Target, a DUF2116 family Zn-ribbon domain-containing protein from Bacteroidota: MPSQTQPCKHCGRAVKGRTDKRFCNDGCRNQYHNLRNSCQNNYMRQVNHLLQKNRRILAALFIGASRNKTIVHQQLADQGYQFRYYTHETKTQDGPAKFCYEYGYLPLEGDVLLILHQPSVESTIFAG

Starting design, a 77-residue minibinder: DEYRRYLALQRAYKRIKRKFRKAKRELRRLGGGSPEERESLRRYIKFLRNILEDFEEQERYYKEYFEREKKKKKQQQ

The two are predicted to dock like this:
Amino acid sequence: MPSQTQPCKHCGRAVKGRTDKRFCNDGCRNQYHNLRNSCQNNYMRQVNHLLQKNRRILAALFIGASRNKTIVHQQLADQGYQFRYYTHETKTQDGPAKFCYEYGYLPLEGDVLLILHQPSVESTIFAG
Amino acid sequence: DEYRRYLALQRAYKRIKRKFRKAKRELRRLGGGSPEERESLRRYIKFLRNILEDFEEQERYYKEYFEREKKKKKQQQ
Repeated sequence: MPSQTQPCKHCGRAVKGRTDKRFCNDGCRNQYHNLRNSCQNNYMRQVNHLLQKNRRILAALFIGASRNKTIVHQQLADQGYQFRYYTHETKTQDGPAKFCYEYGYLPLEGDVLLILHQPSVESTIFAG
Repeated sequence: DEYRRYLALQRAYKRIKRKFRKAKRELRRLGGGSPEERESLRRYIKFLRNILEDFEEQERYYKEYFEREKKKKKQQQ
């Protein structure tokens, strides 16, 4: 019975043989899986890049102040900060703080954020 | 714009100030209470005071900014 014109998952050319065959040859199968793995690795690199960019933005804001620094949310957004990406949250007395590595922010009231630096696990800011 | 940022800071200042006042009242209420509880509250009061000082510094900046903008408008007229 003819069941042979399934497209190759990698190149799209007609695949001849059994109906369960999905690739022209081992080359196409390997390239398909290699491309898929490369896309996943590229995505992870892109997310890490965004986290590092976020970290640099927070670090620059923190280093420029003699104390904990407050800013308006829009000021952080204007610098290209990506709010959906962070490494972790830490609970504080005033709610969760979100971190990109050692720098983070704590939402205060309204649209105001407190920029934080966490070089030590025993920060007095988080002492309950 | 700068005016919206100023208003946001003012709203946050009022709320943080209320938390600061509340924490100070609680510290007085504890009097001779647990040393650990009193120390934790003192650290929190210091944390809030630092935020309030930052807001007050920013308020000075915005007052100067708006004065400069006001002068620019008079010179253009």

The site centred on the target's strand residues Thr70, Val72, Val112 and Leu114, with acidic side chains around them. Binder helix 1 laid Leu9 and Ala12 against Val112 and paired Arg5, Arg15 and Lys19 with the target's Asp78, Glu109 and Asp94, respectively. Helix 2 covered Leu114 with Phe47 and Ile51, and hydrogen-bonded to Thr70 through Asp54 and Gln58. All structures and effects on binding described here were inferred by computation, not observed.

## Round 1: Asp54Ser

Asp54Ser scored far below the starting design, the initial baseline. Aspartate had hydrogen-bonded to both the backbone and side chain of the target's Thr70. With the shorter, neutral serine, no reliable complex was predicted, suggesting that it could not replace those bonds in this setting.

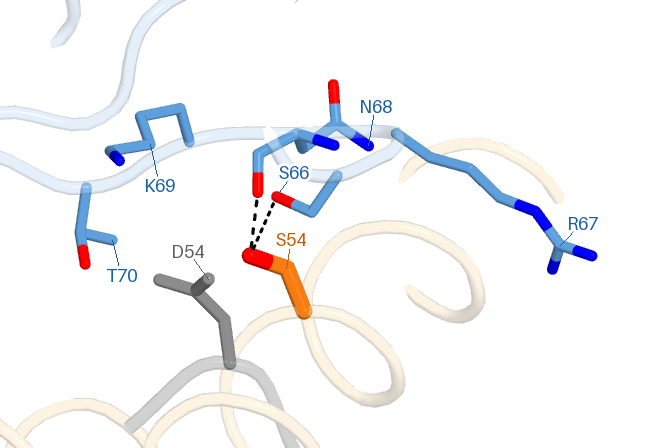
Asp54Ser near target residues Ser66 to Thr70, with the old side chain gray, the new one orange and the target's residues blue. These views use one predicted model apiece and draw its polar contacts as dashes; some don't hold up in repeat predictions, and the text doesn't count them.

## Round 2: Ala8Ser

Ala8Ser ranked far higher and became the baseline. In helix 1, alanine had only grazed the target's Val72 and Val112. Serine hydrogen-bonded to Asp111, probably helping by supplying a donor for the carboxylate with little added bulk. Binder Asp54 also gained contact with the target's Asn68.

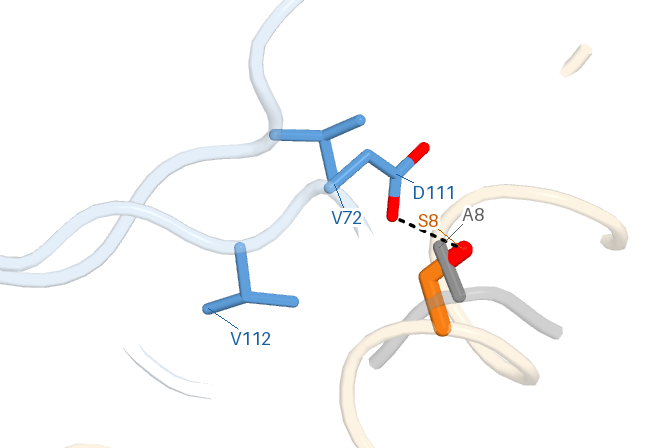
Ala8Ser with target Val72, Asp111 and Val112.

## Round 3: Asn50Asp and Asp54Ser

Together, Asn50Asp and Asp54Ser scored far below the baseline. Neither residue at position 50 touched the target consistently. Asp54 had hydrogen-bonded along the target backbone from Asn68 to Thr70, whereas serine merely brushed that stretch. The lost bonds offered a likely explanation, although the new charge at 50 may also have mattered.

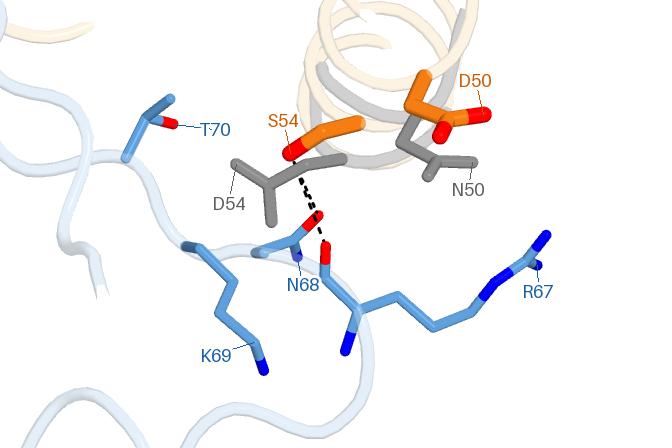
Asn50Asp and Asp54Ser with target Arg67 to Thr70.

## Round 4: Arg11Phe and Tyr44Ala

The pair Arg11Phe and Tyr44Ala ranked far lower and gave no dependable binding arrangement. Arg11 had hardly reached the target's Glu109, but Tyr44 had rested against Gln93 and Asp94 and hydrogen-bonded to the latter. Losing its ring and hydroxyl was a plausible cause, though neither mutation was tested alone.

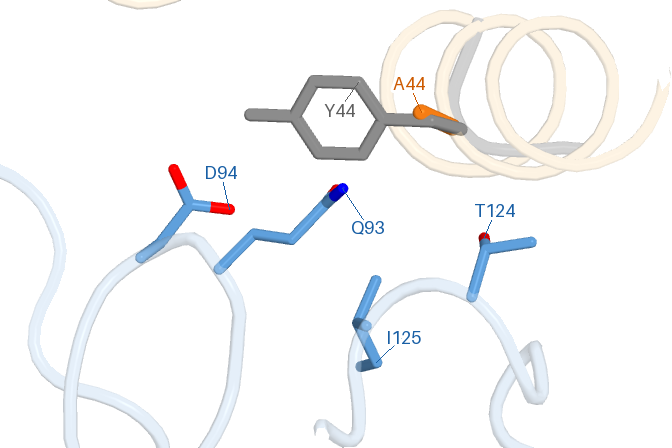
Tyr44Ala laid onto the earlier pose, near target Gln93 and Asp94.

## Round 5: Ile51Thr and Glu53Ala

Ile51Thr with Glu53Ala scored above the baseline, and both were carried forward. Position 51 exchanged a hydrophobic contact with the target's Leu114 for a hydrogen bond to Asn68. Ala53 lay against Arg67, where glutamate had made no lasting contact. Elsewhere, binder Leu9 reached Val72, Ile16 reached Leu108, and Phe47 formed a backbone hydrogen bond with Asn68. The helices seemed to settle more closely, but neither mutation could be credited separately.

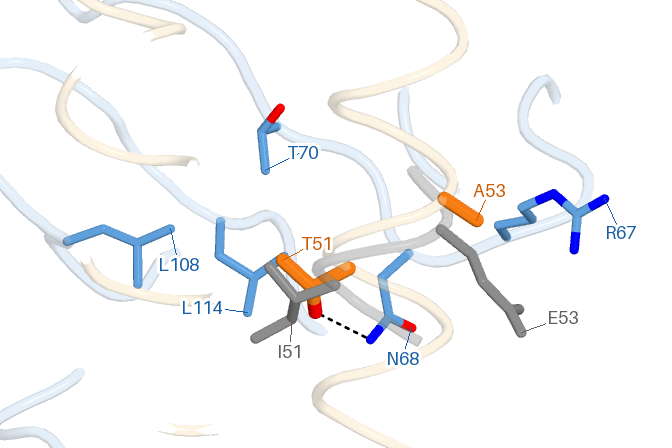
Ile51Thr and Glu53Ala with target Arg67, Asn68 and Leu114.

## Round 6: Leu9Ile

Leu9Ile ranked far lower. Leucine had fitted against the target's Val72 and Val112, and its isomer yielded no trustworthy complex. Isoleucine is similarly hydrophobic but branches nearer the backbone, so shape probably mattered here.

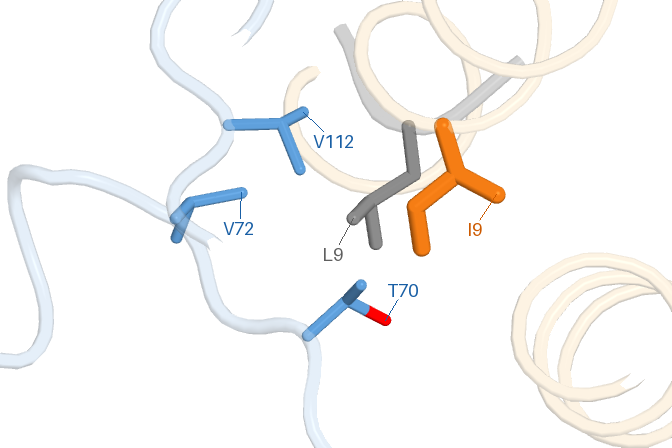
Leu9Ile with target Thr70, Val72 and Val112.

## Round 7: Gln58Leu

With Gln58Leu, the design scored far below the baseline and its placement became uncertain. The glutamine amide had hydrogen-bonded to the backbone and side chain of the target's Thr70. Leucine cannot make such bonds and may have left those polar groups without partners.

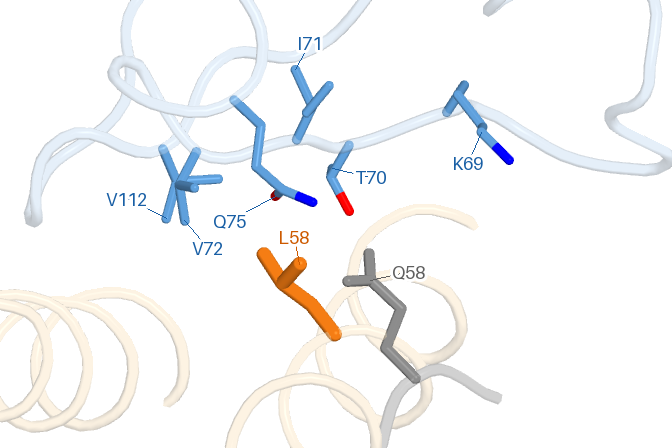
Gln58Leu with target Lys69, Thr70 and Val72.

## Round 8: Asp54Phe

Asp54Phe ranked far lower. Aspartate had nestled against the target's Asn68 and Lys69 while bonding to Thr70. The variant could not be placed reliably, consistent with a bulky, nonpolar ring being unsuited to this polar spot.

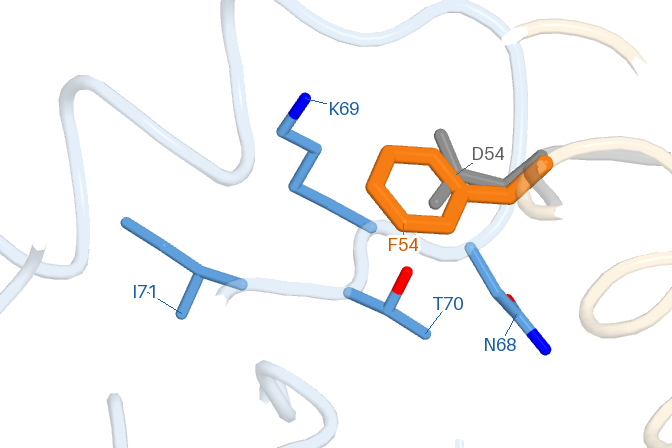
Asp54Phe laid onto the earlier pose, beside target Asn68, Lys69 and Thr70.

## Round 9: Asp54His

Asp54His scored below the baseline. The binder adopted another orientation, in which histidine left the target's Thr70, met Phe62, Leu116 and His117, and hydrogen-bonded to the His117 backbone. Even a polar ring was apparently too large for the original position.

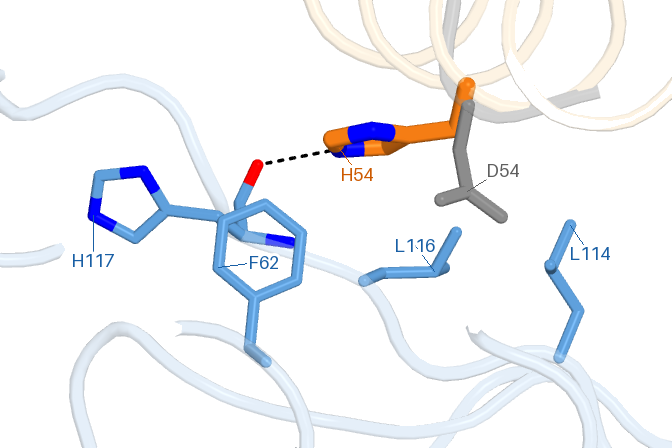
Asp54His with the old binder laid onto the new pose, near target Phe62, Leu116 and His117.

## Round 10: Ala12Thr

Ala12Thr ranked far lower, with no credible complex predicted. The alanine methyl group had sat directly against the target's Val112. A branched, partly polar side chain probably crowded this close approach of helix 1.

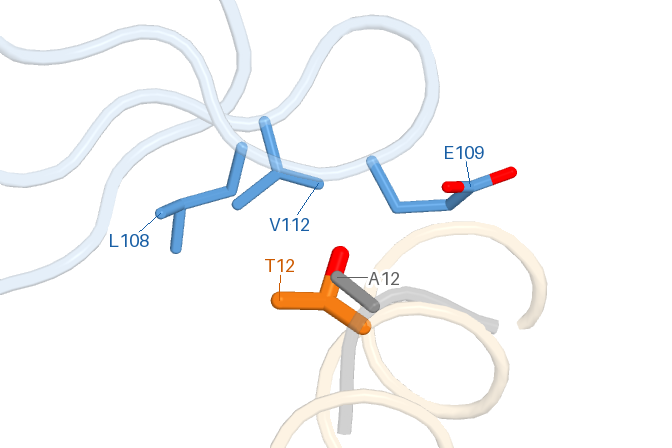
Ala12Thr laid onto the earlier pose, near target Leu108, Glu109 and Val112.

## Round 11: Thr51Val and Phe55Ser

Combining Thr51Val and Phe55Ser scored far below the baseline. Valine regained the target's Leu114 but gave up the hydrogen bond to Asn68. Phe55 had spanned Thr70, Leu108 and Val112, while serine made no sustained contact. Binder Leu9 also lost Val72, and Phe47 lost Asn68. New contacts from binder Tyr13, Glu57 and Gln58 did not compensate. Removing the central ring was the likelier cause, but it was not isolated.

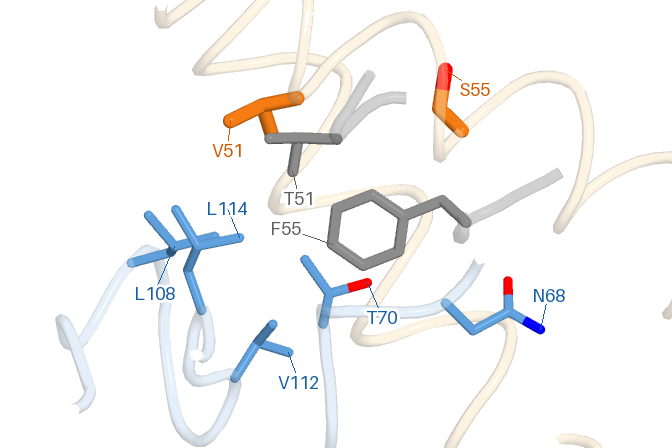
Thr51Val and Phe55Ser with target Asn68, Thr70, Leu108, Val112 and Leu114.

## Round 12: Phe47Tyr

Phe47Tyr ranked far lower and left the binding mode unresolved. Phenylalanine had lain among the target's Asn68, Leu114, Leu116, Val121, Thr124 and Ile125. In these largely nonpolar surroundings, the added hydroxyl may have lacked room or a partner.

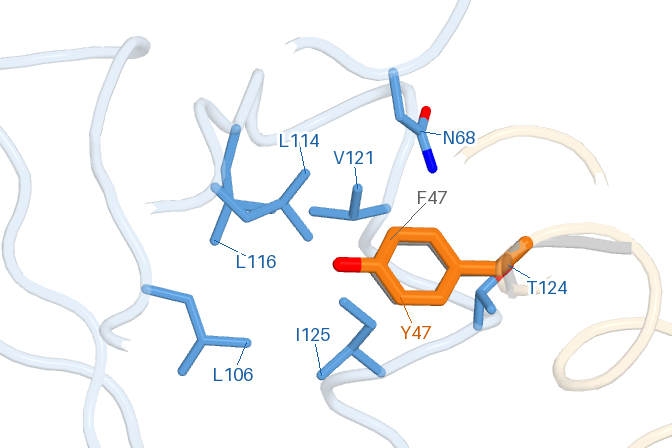
Phe47Tyr laid onto the earlier pose, among target Leu114, Leu116, Val121 and Ile125.

## Round 13: Ser8Asn and Asp54Gln

Ser8Asn with Asp54Gln scored far below the baseline. The binder docked differently: Asn8 bonded to the backbone of the target's Glu109 instead of to Asp111, and Gln54 left Thr70 for Leu116 and the His117 backbone. Both side chains were longer than those they replaced, and either could have upset the fit.

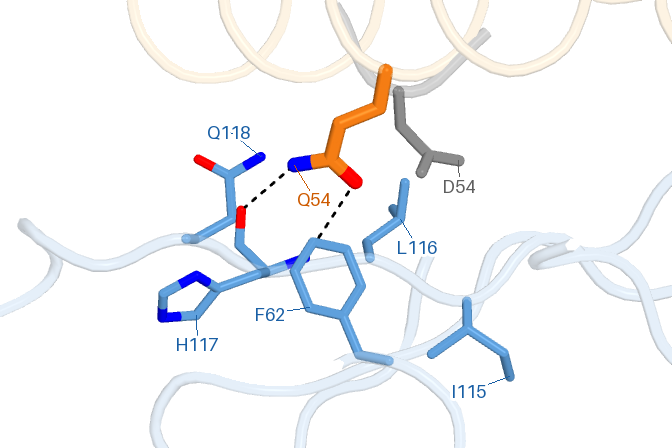
Asp54Gln with the old binder laid onto the new pose, near target Leu116 and His117.

## Round 14: Leu9Phe

Leu9Phe ranked far lower. Where leucine had touched the target's Val72 and Val112, phenylalanine found no stable contact. The binder shifted, and its Gln58 lost the bond to the Thr70 backbone. As with isoleucine, hydrophobicity seemed insufficient without leucine's shape.

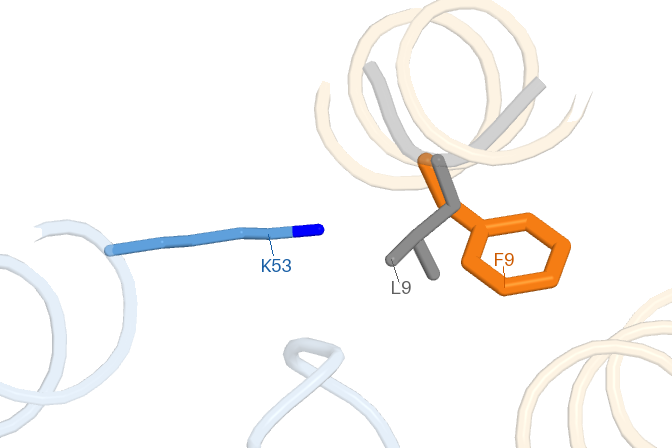
Leu9Phe with the old binder laid onto the new pose, near target Lys53.

## Round 15: Arg5Leu

Arg5Leu scored far below the baseline and produced no convincing complex. Arginine had stretched across the target's Val72 and Gln75, and in the starting design had formed a salt bridge with Asp78. Leucine's shorter reach or lack of charge could explain the result.

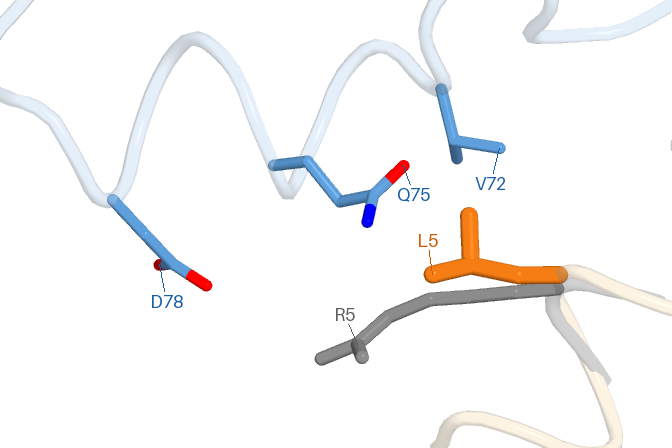
Arg5Leu laid onto the earlier pose, near target Val72, Gln75 and Asp78.

## Round 16: Asp54Ser

Asp54Ser, now made alongside Ser8, Thr51 and Ala53, ranked higher and became the baseline. Serine gave up aspartate's contacts with the target's Asn68 and Lys69, but kept the hydrogen bonds to Thr70 and added one to the Ser66 backbone. Binder Glu57 also bonded to that backbone, Leu9 reached Thr70, and Thr51 met Leu114, while Phe47 lost Asn68 and Leu116.

The same mutation had scored far below the baselines of rounds 1 and 3. Both lacked Thr51 and Ala53, which may have let the smaller side chain approach its partners, although round 3 was complicated by Asn50Asp.

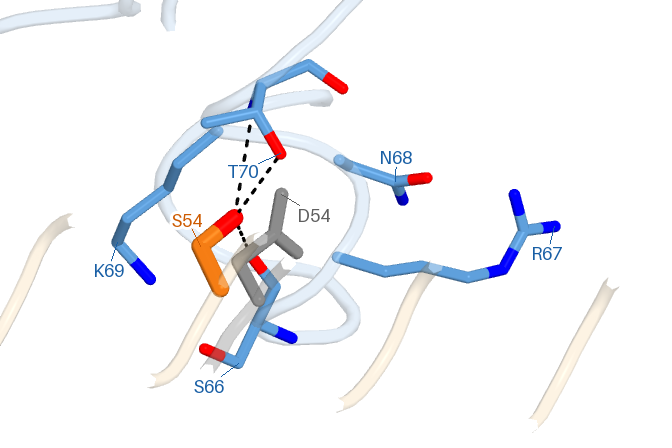
Asp54Ser with target Ser66 to Thr70.

## Round 17: Ile16Leu and Phe47Leu

Ile16Leu with Phe47Leu ranked far lower, and no reliable arrangement emerged. Ile16 had contacted the target's Leu108, and Phe47 its Leu114. Both replacements were hydrophobic, pointing to altered shape or size, but their effects could not be separated.

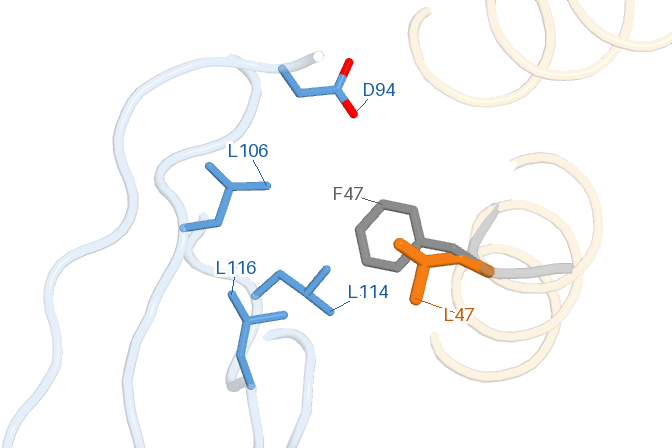
Phe47Leu laid onto the earlier pose, near target Leu106, Leu114 and Leu116.

## The resulting design

The best design came from round 16 and carried Ala8Ser, Ile51Thr, Glu53Ala and Asp54Ser. It scored far above the start, with a confidently predicted interface.

Final sequence: DEYRRYLSLQRAYKRIKRKFRKAKRELRRLGGGSPEERESLRRYIKFLRNTLASFEEQERYYKEYFEREKKKKKQQQ

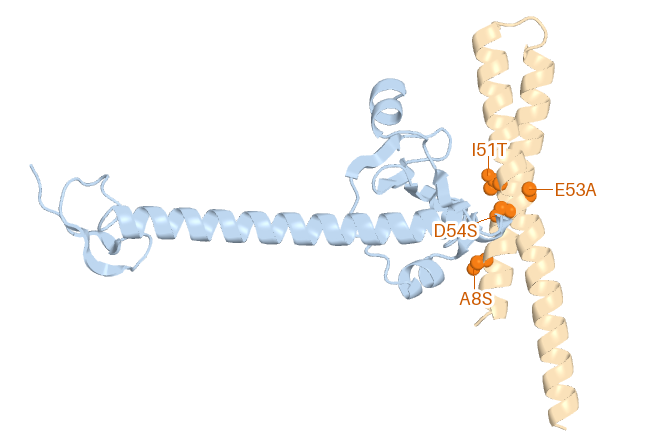
The final complex, with the target pale blue, the binder pale orange and side chains differing from the start as orange spheres.

## What the target wants

The predictions favored a closely fitted hydrophobic centre: binder Leu9 against the target's two valines, a small Ala12 over Val112, and Phe47 on Leu114. Ile16 and Phe55 covered Leu108, although they were changed only in paired mutations.

Around that centre, the models favored polar partners. Ser8 bonded to the target's Asp111, while Arg5, Arg15, Lys19 and Tyr44 engaged Asp78, Glu109 and Asp94. The target's stretch from Ser66 to Thr70 was met by binder Glu57, Gln58 and a compact hydrogen-bonding residue at 54, where serine surpassed aspartate only with Thr51 and Ala53 present.

The predictions argued against rings at 54, extra bulk at 12, nonpolar replacements for Arg5 or Gln58, and even conservative changes to Leu9 or Phe47.